User: How does a nanobody grip a site that mixes exposed leucines with charged side chains and loop backbone? The target is a bacterial CRM domain-containing protein.

Target sequence: MESGSEDQPRLTGAERSKLRSLAQTLDPKVFVGKAGVNTGIANLLAEAFRNADLVKVRFTAEREEMDKQAQELAKLTESEVIGSVGRTATFFKLGAEIE

Starting nanobody: EVQLVESGGGLVQAGGSLRLSCAASGFISGITVTGWYRQAPGKQRVVVASILTGGSARYANSVKGRFTISRDNAKNTVYLQMNSLKPEDTAVYYCARKTVLTTPGDASWGQGTQVTVSS

This is the structural model for those sequences.
């Protein structure tokens, strides 16, 4: 099976489910406006990760575009989208203050 | 509360290996993250590896391929296997345990174990 020692973390189904449950209690910390995802937004999410490994982001875009923006943002921040509800998506980064 | 005790540090020549242990007593509920941090003289403490309760792990770029974090659930212990050690790995190594919702500043910390890598 794939280990986390070489690549990005691989969350188990149980871990993912628990993280999604925790996400329900979060207020968004980062907001993506009409300009969409850019380095400024990526930096804001990176700063939010200094305080927690799990961060909720609110989007203004409609669902299809929101999903694309969330994946782009995850790539830029080396994080993972664990779930979405309405116009929010929750991002997870283990050991986020690394670098 | 959780009490953490690091062990396994020491003096080793470059290219050598050490295995650090972080034994925990007590309990934290929820999804926990255990991380290994290091602090070189005059520098800030930085994280080098983290592991979730379920085994998912992440590493700093500077240690990828050389360090492996692992966990033994029966012993409530997290390990850091350090291979191909370099002089720049010299530091006091600390383990910390927190939830995914807390900052490292609010984590439970061990007292640290010295690792010295000679050239």
């Amino acid at each position: 099976m794939e280990s986390g020692s070489e690549d990005q973390p691989r969350l188990t189904g149980a871990e993912r489910s628990k993280l999604r449950s925790l996400a329900q209690t979060l207020d968004p910390k980062v907001f993506v406006g009409k300009a969409g995802v850019n380095t400024g937004i990526a930096n804001l999410l990176a700063e939010a990760f200094r305080n927690a490994d799990l961060v909720k982001v609110r989007f203004t875009a409609e669902r299809e575009e929101m999903d694309k923006q969330a994946q782009e943002l995850a790539k830029l921040t080396e994080s993972e989208v664990i779930g979405s509800v309405g116009r929010t998506a929750t991002f997870f980064k283990l050991g986020a203050e690394i670098e | 509360e959780v009490q953490l005790v690091e062990s396994g540090g020491g003096l080793v020549q470059a290219g050598g290996s050490l295995r650090l242990s972080c034994a925990a007593s007590g309990f934290i509920s929820g999804i926990t993250v255990t991380g290994w941090y290091r602090q070189a003289p005059g520098k800030q403490r930085v994280v080098v590896a983290s592991i979730l309760t379920g085994g998912s792990a992440r590493y700093a770029n500077s240690v990828k391929g050389r360090f492996t974090i692992s966990r033994d659930n029966a012993k409530n212990t997290v390990y850091l296997q350090m291979n191909s050690l370099k002089p720049e790995d010299t530091a006091v190594y600390y383990c910390a345990r927190k939830t995914v919702l807390t900052t490292p500043g609010d984590a439970s910390w061990g007292q640290g174990t010295q690792v010295t890598v000679s050239s």

Reply: It has to cover nonpolar surface while leaving polar groups with partners. The structures and binding effects discussed here are all computed, not measured. Numbering is sequential along each chain, not an antibody scheme. Mutations are always in the binder, and each mutant is compared with the baseline, the best design so far.

User: What does S56D do in CDR2?

Reply: It is predicted to destabilize the complex. Serine hydrogen-bonds to target E15 and the backbone of target R10. The mutant cannot be placed reliably, so repulsion between aspartate and E15 is only an inference.

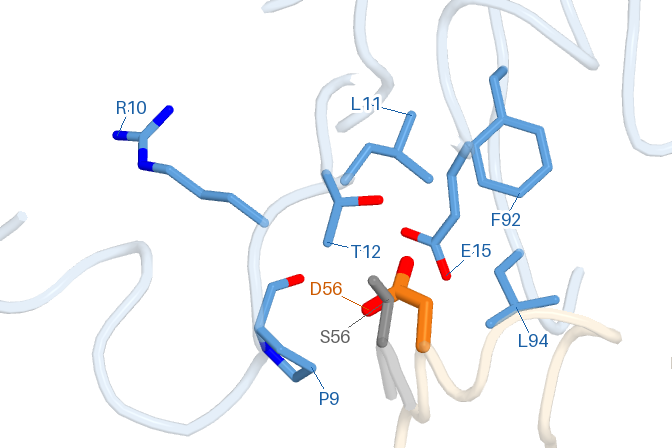
S56D, with the old side chain gray, the new one orange, and target residues including R10 and E15 blue. The close-ups each come from a single predicted structure, whose polar contacts are dashed; some don't hold up in repeat predictions, and the text doesn't count them.

User: And S50K with R58I, both in CDR2?

Reply: The calculation disfavors the pair. Both positions still touch target L94, and lysine gains a hydrogen bond to the target's G95 backbone. Losing arginine's bonds to the L94 and G95 backbone may outweigh that, but neither mutation is isolated.

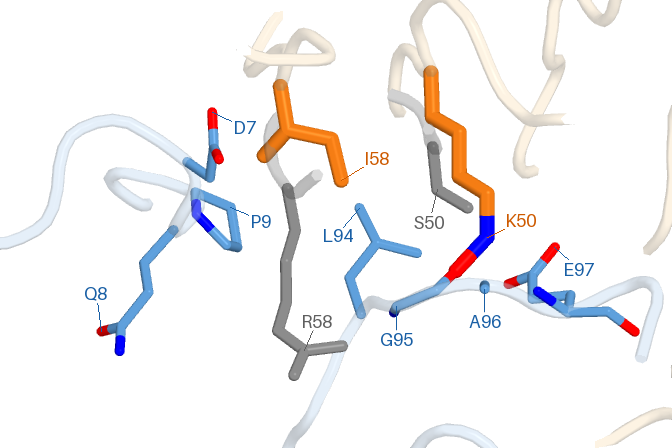
S50K and R58I near target P9, L94 and G95.

User: What about S50G with A57V?

Reply: Predicted affinity is essentially unchanged, so the baseline stays. Glycine mostly lets go of target L94, and position 57 remains peripheral. The pose shifts, adding backbone hydrogen bonds to target E15 that may compensate.

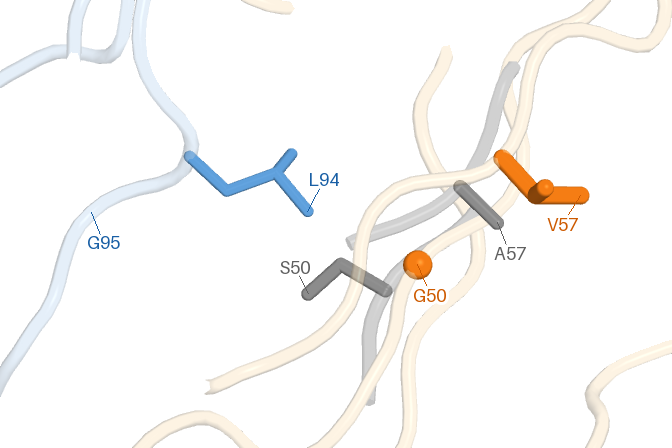
S50G and A57V with target L94 and G95.

User: How does L52D fare in CDR2?

Reply: It is expected to reduce affinity sharply. Leucine lies against target E15, F92 and L94. The mutant has no dependable model, but a carboxylate plausibly suits neither the nonpolar pair nor the glutamate.

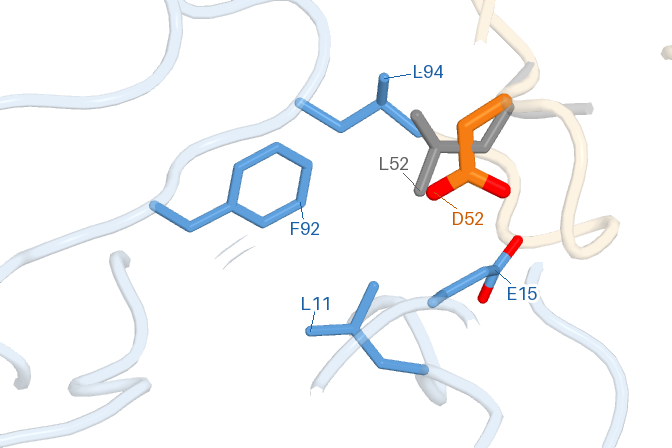
L52D laid onto the baseline pose beside target E15, F92 and L94.

User: And L52G with P104E in CDR3?

Reply: This mutant is strongly disfavored by the calculation, and its pose is uncertain. Glycine removes leucine's packing, while the proline only grazes target R50 and E97. Either mutation could contribute.

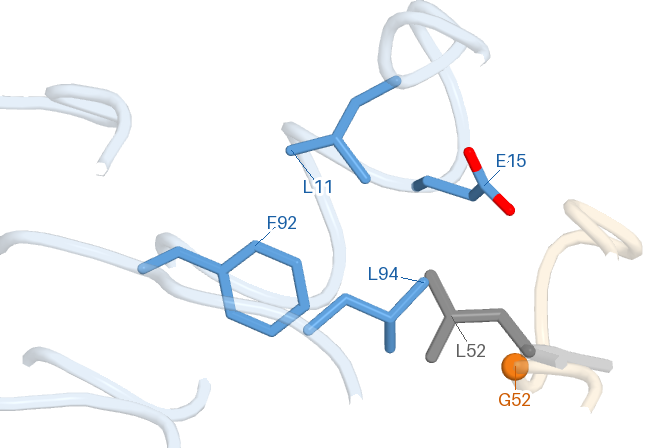
L52G beside target E15, F92 and L94.

User: What happens with R58M and, in CDR3, G105K?

Reply: Together they are predicted to stabilize the complex greatly, and both enter the baseline. Methionine rests against target L94 and G95, giving up arginine's hydrogen bonds but removing a positive charge near target K93. The new lysine only brushes target I98. Binder L101 also gains target L22 and L26, and binder T103 forms a backbone hydrogen bond with target N51. Relieved repulsion may help, though neither mutation can take sole credit.

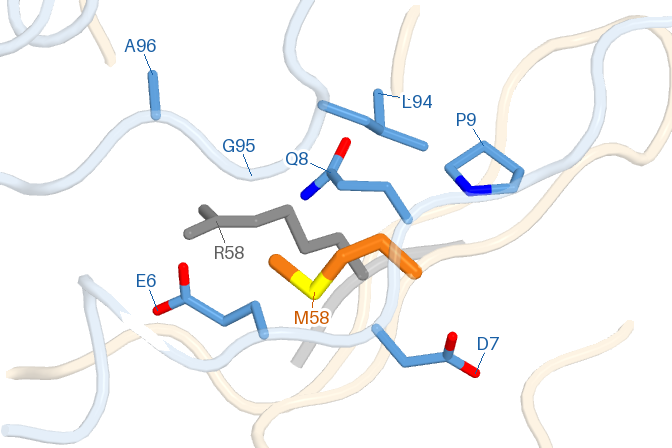
R58M near target P9, L94 and G95.

User: What about P104I?

Reply: It is expected to enhance affinity and is carried forward. Proline contacts target A96, whereas isoleucine reaches both A96 and I98, probably covering more nonpolar surface on the target's tail. Binder S56 also gains contact with target L11.

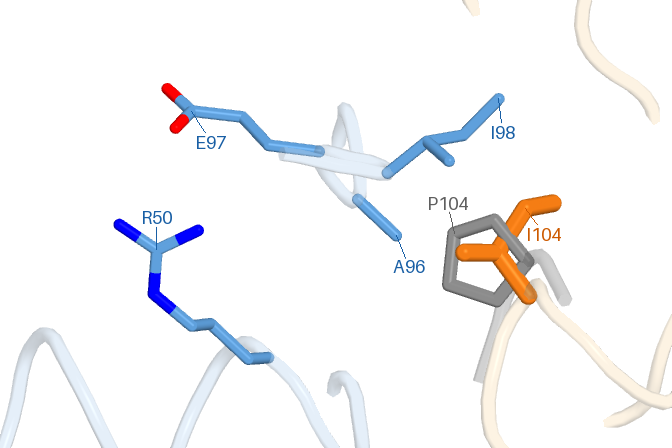
P104I beside target A96, E97 and I98.

User: And S56M with Y59D in CDR2?

Reply: The pair is disfavored by the calculation. Methionine touches target R10, L11, F92 and L94 but forfeits serine's hydrogen bonds, possibly a poor trade. Position 59 makes no lasting contact either way, and binder L101 loses target L22 and L26.

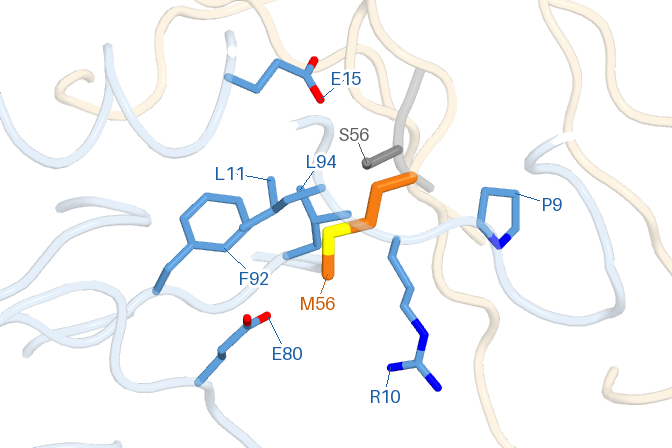
S56M among target R10, L11, E15, F92 and L94.

User: How about G55T in CDR2 with T103P in CDR3?

Reply: The calculation is indifferent, and neither is kept. Backbone hydrogen bonds to target E15 and N51 disappear, although proline still touches N51. The contacts don't explain why this costs so little.

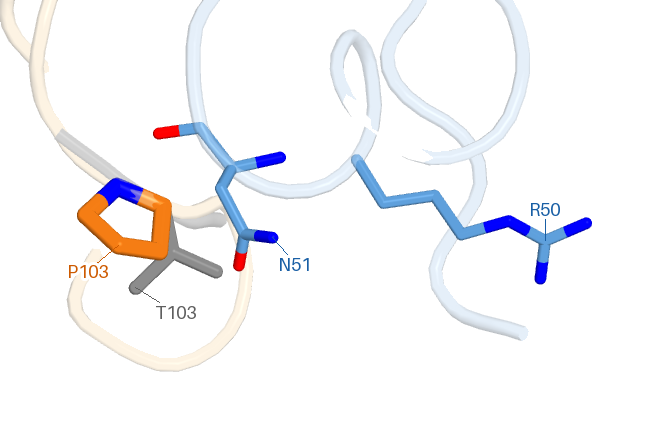
T103P beside target R50 and N51.

User: What does I104A do?

Reply: A large drop in affinity is predicted. Alanine still meets target A96 and I98, but presumably covers them less fully. Binder T103 also loses its backbone bond to target N51.

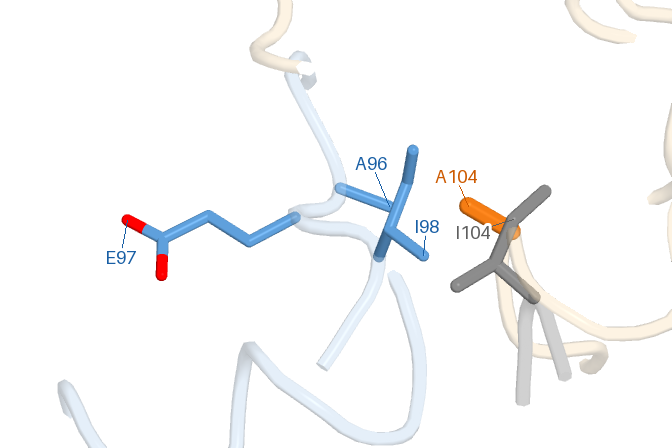
I104A beside target A96, E97 and I98.

User: And L52K with Y59N?

Reply: They are predicted to destabilize the complex severely, and no trustworthy pose emerges. Binder Y59 has no persistent contact to lose, so suspicion falls on replacing the leucine beside target F92 and L94.

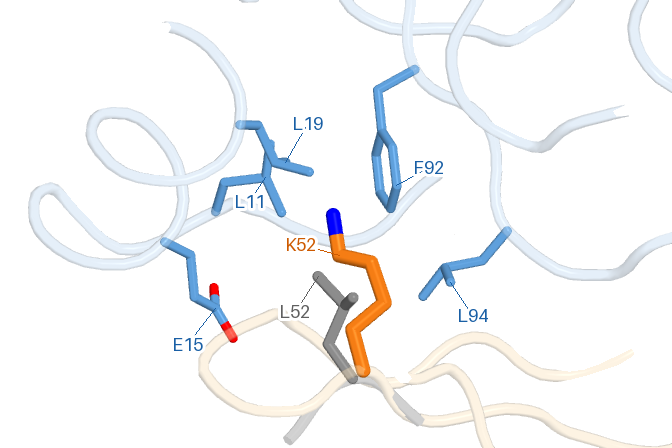
L52K laid onto the baseline pose near target E15, F92 and L94.

User: What about S56L with I104A?

Reply: The calculation strongly disfavors this mutant. Leucine contacts target L11, F92 and L94 without serine's hydrogen bonds, and alanine loses steady contact with the tail. Since I104A alone is very costly, leucine's share is unclear.

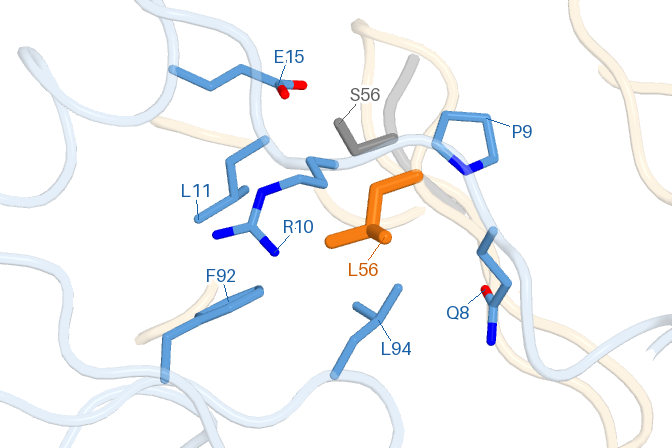
S56L among target L11, E15, F92 and L94.

User: And L52K alone?

Reply: It is expected to reduce affinity greatly, even without Y59N. The placement is again unreliable, but target E15 apparently cannot compensate for putting a charge against F92 and L94.

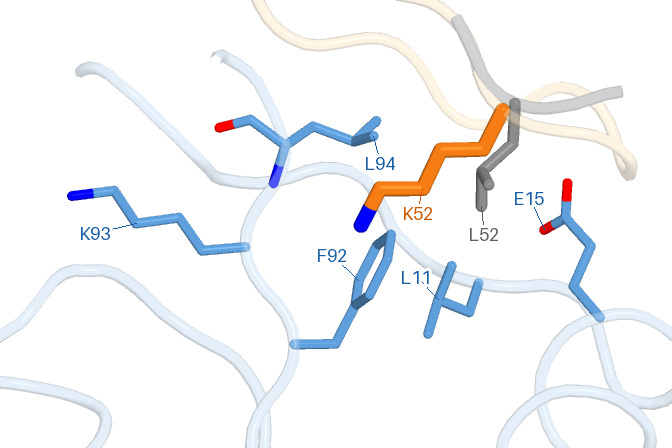
L52K overlaid on the baseline pose with target E15, F92, K93 and L94.

User: What do I31H and V33L do in CDR1?

Reply: Marked destabilization is predicted. Isoleucine spans K18, L19 and L22 on a target helix, while histidine keeps only K18. Position 33 still touches target L94, but binder framework residues Y37, R45 and V47 lose contacts with the tail. Uncovering the helix leucines may be part of the cost.

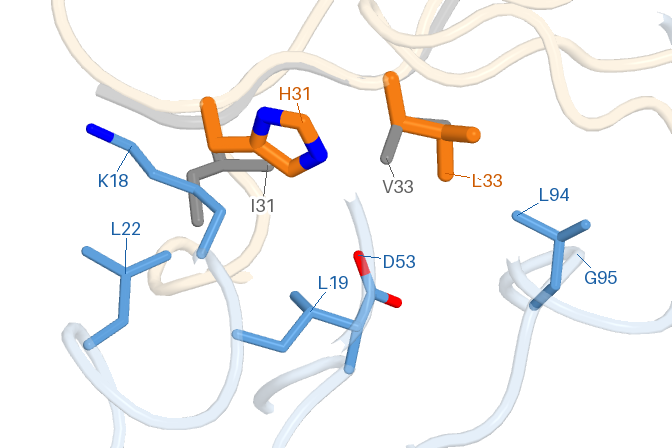
I31H and V33L with target K18, L19, L22 and L94.

User: How about V33Y with M58R?

Reply: This pair is heavily disfavored by the calculation. Both positions retain target L94, and arginine bonds to the target's E78 backbone. However, binder V100 loses packing against target D53, and binder L101 loses target L26 and L54. Either mutation might disturb how CDR3 sits.

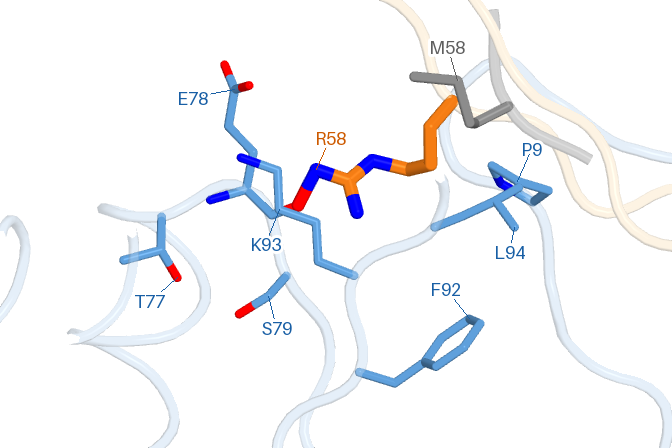
M58R near target E78, K93 and L94.

User: And G54A in CDR2?

Reply: No real change in affinity is expected, so glycine stays. Alanine fits more closely against target E15, perhaps offset by binder S56 losing target L11.

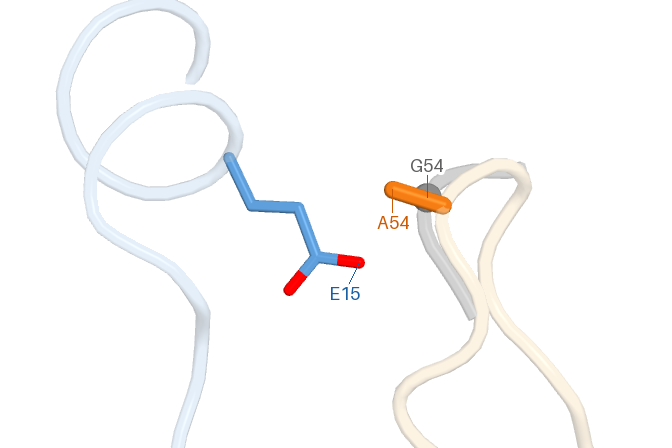
G54A beside target E15.

User: What about S56R with T99Q in CDR3?

Reply: They are predicted to destabilize the complex substantially. Arginine swaps serine's contacts for a hydrogen bond to target Q8 and a salt bridge to target E80. Position 99 loses its faint touch on target D53, and CDR3's backbone bonds to target D53 and N51 vanish. The new interactions seem insufficient to replace those lost.

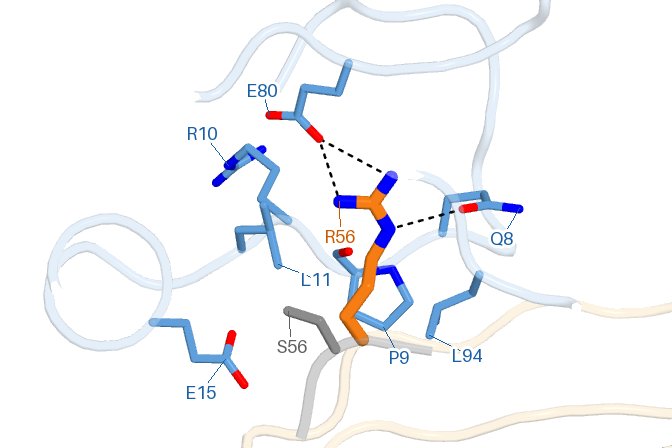
S56R near target Q8, R10, E15 and E80.

User: And I31F with I104A?

Reply: Expected affinity falls steeply. Phenylalanine keeps target K18 and L19 but exchanges L22 for E15, while alanine merely skims the tail. I104A could account for the result, leaving phenylalanine's effect unresolved.

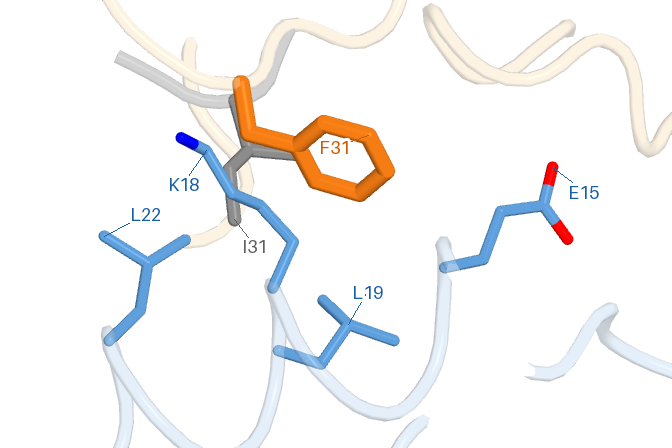
I31F beside target E15, K18, L19 and L22.

User: Which design ranks best overall?

Reply: The one carrying R58M, P104I and G105K, which the calculation strongly favors over the start and models with a confident interface.

Final nanobody: EVQLVESGGGLVQAGGSLRLSCAASGFISGITVTGWYRQAPGKQRVVVASILTGGSAMYANSVKGRFTISRDNAKNTVYLQMNSLKPEDTAVYYCARKTVLTTIKDASWGQGTQVTVSS

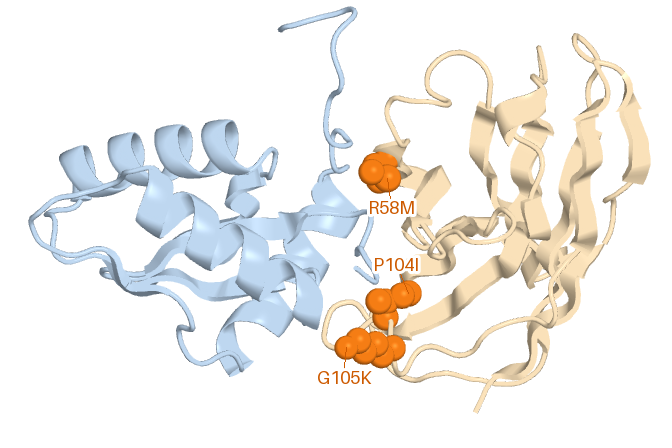
The final complex, with the target pale blue, the binder pale orange, and the side chains changed by R58M, P104I and G105K as orange spheres.

User: So what does this target want from a binder?

Reply: The predictions favor nonpolar side chains over its hydrophobic patches. Single mutations give the clearest support for binder L52 against target F92 and L94, and for binder I104 against target A96 and I98. Binder I31, V100 and L101 together cover target L19, L22, L26 and L54, while binder V33 and M58 meet target L94. M58 is favored together with K105, so their separate contributions are unknown. Framework Y37, R45 and W109 also surround target I98.

Among polar contacts, the predictions favor a small hydrogen-bonding serine at binder position 56, facing target R10 and E15. The model also pairs binder K98 with target D53 in a salt bridge, and the CDR3 backbone with that of target D53 and N51, although the N51 bond can be lost at little net cost.

The predictions argue against either charge at binder position 52, aspartate at 56 and alanine at 104. Larger residues at 31, 33 and 56 are also disfavored, but only in combinations, so that warning is less certain.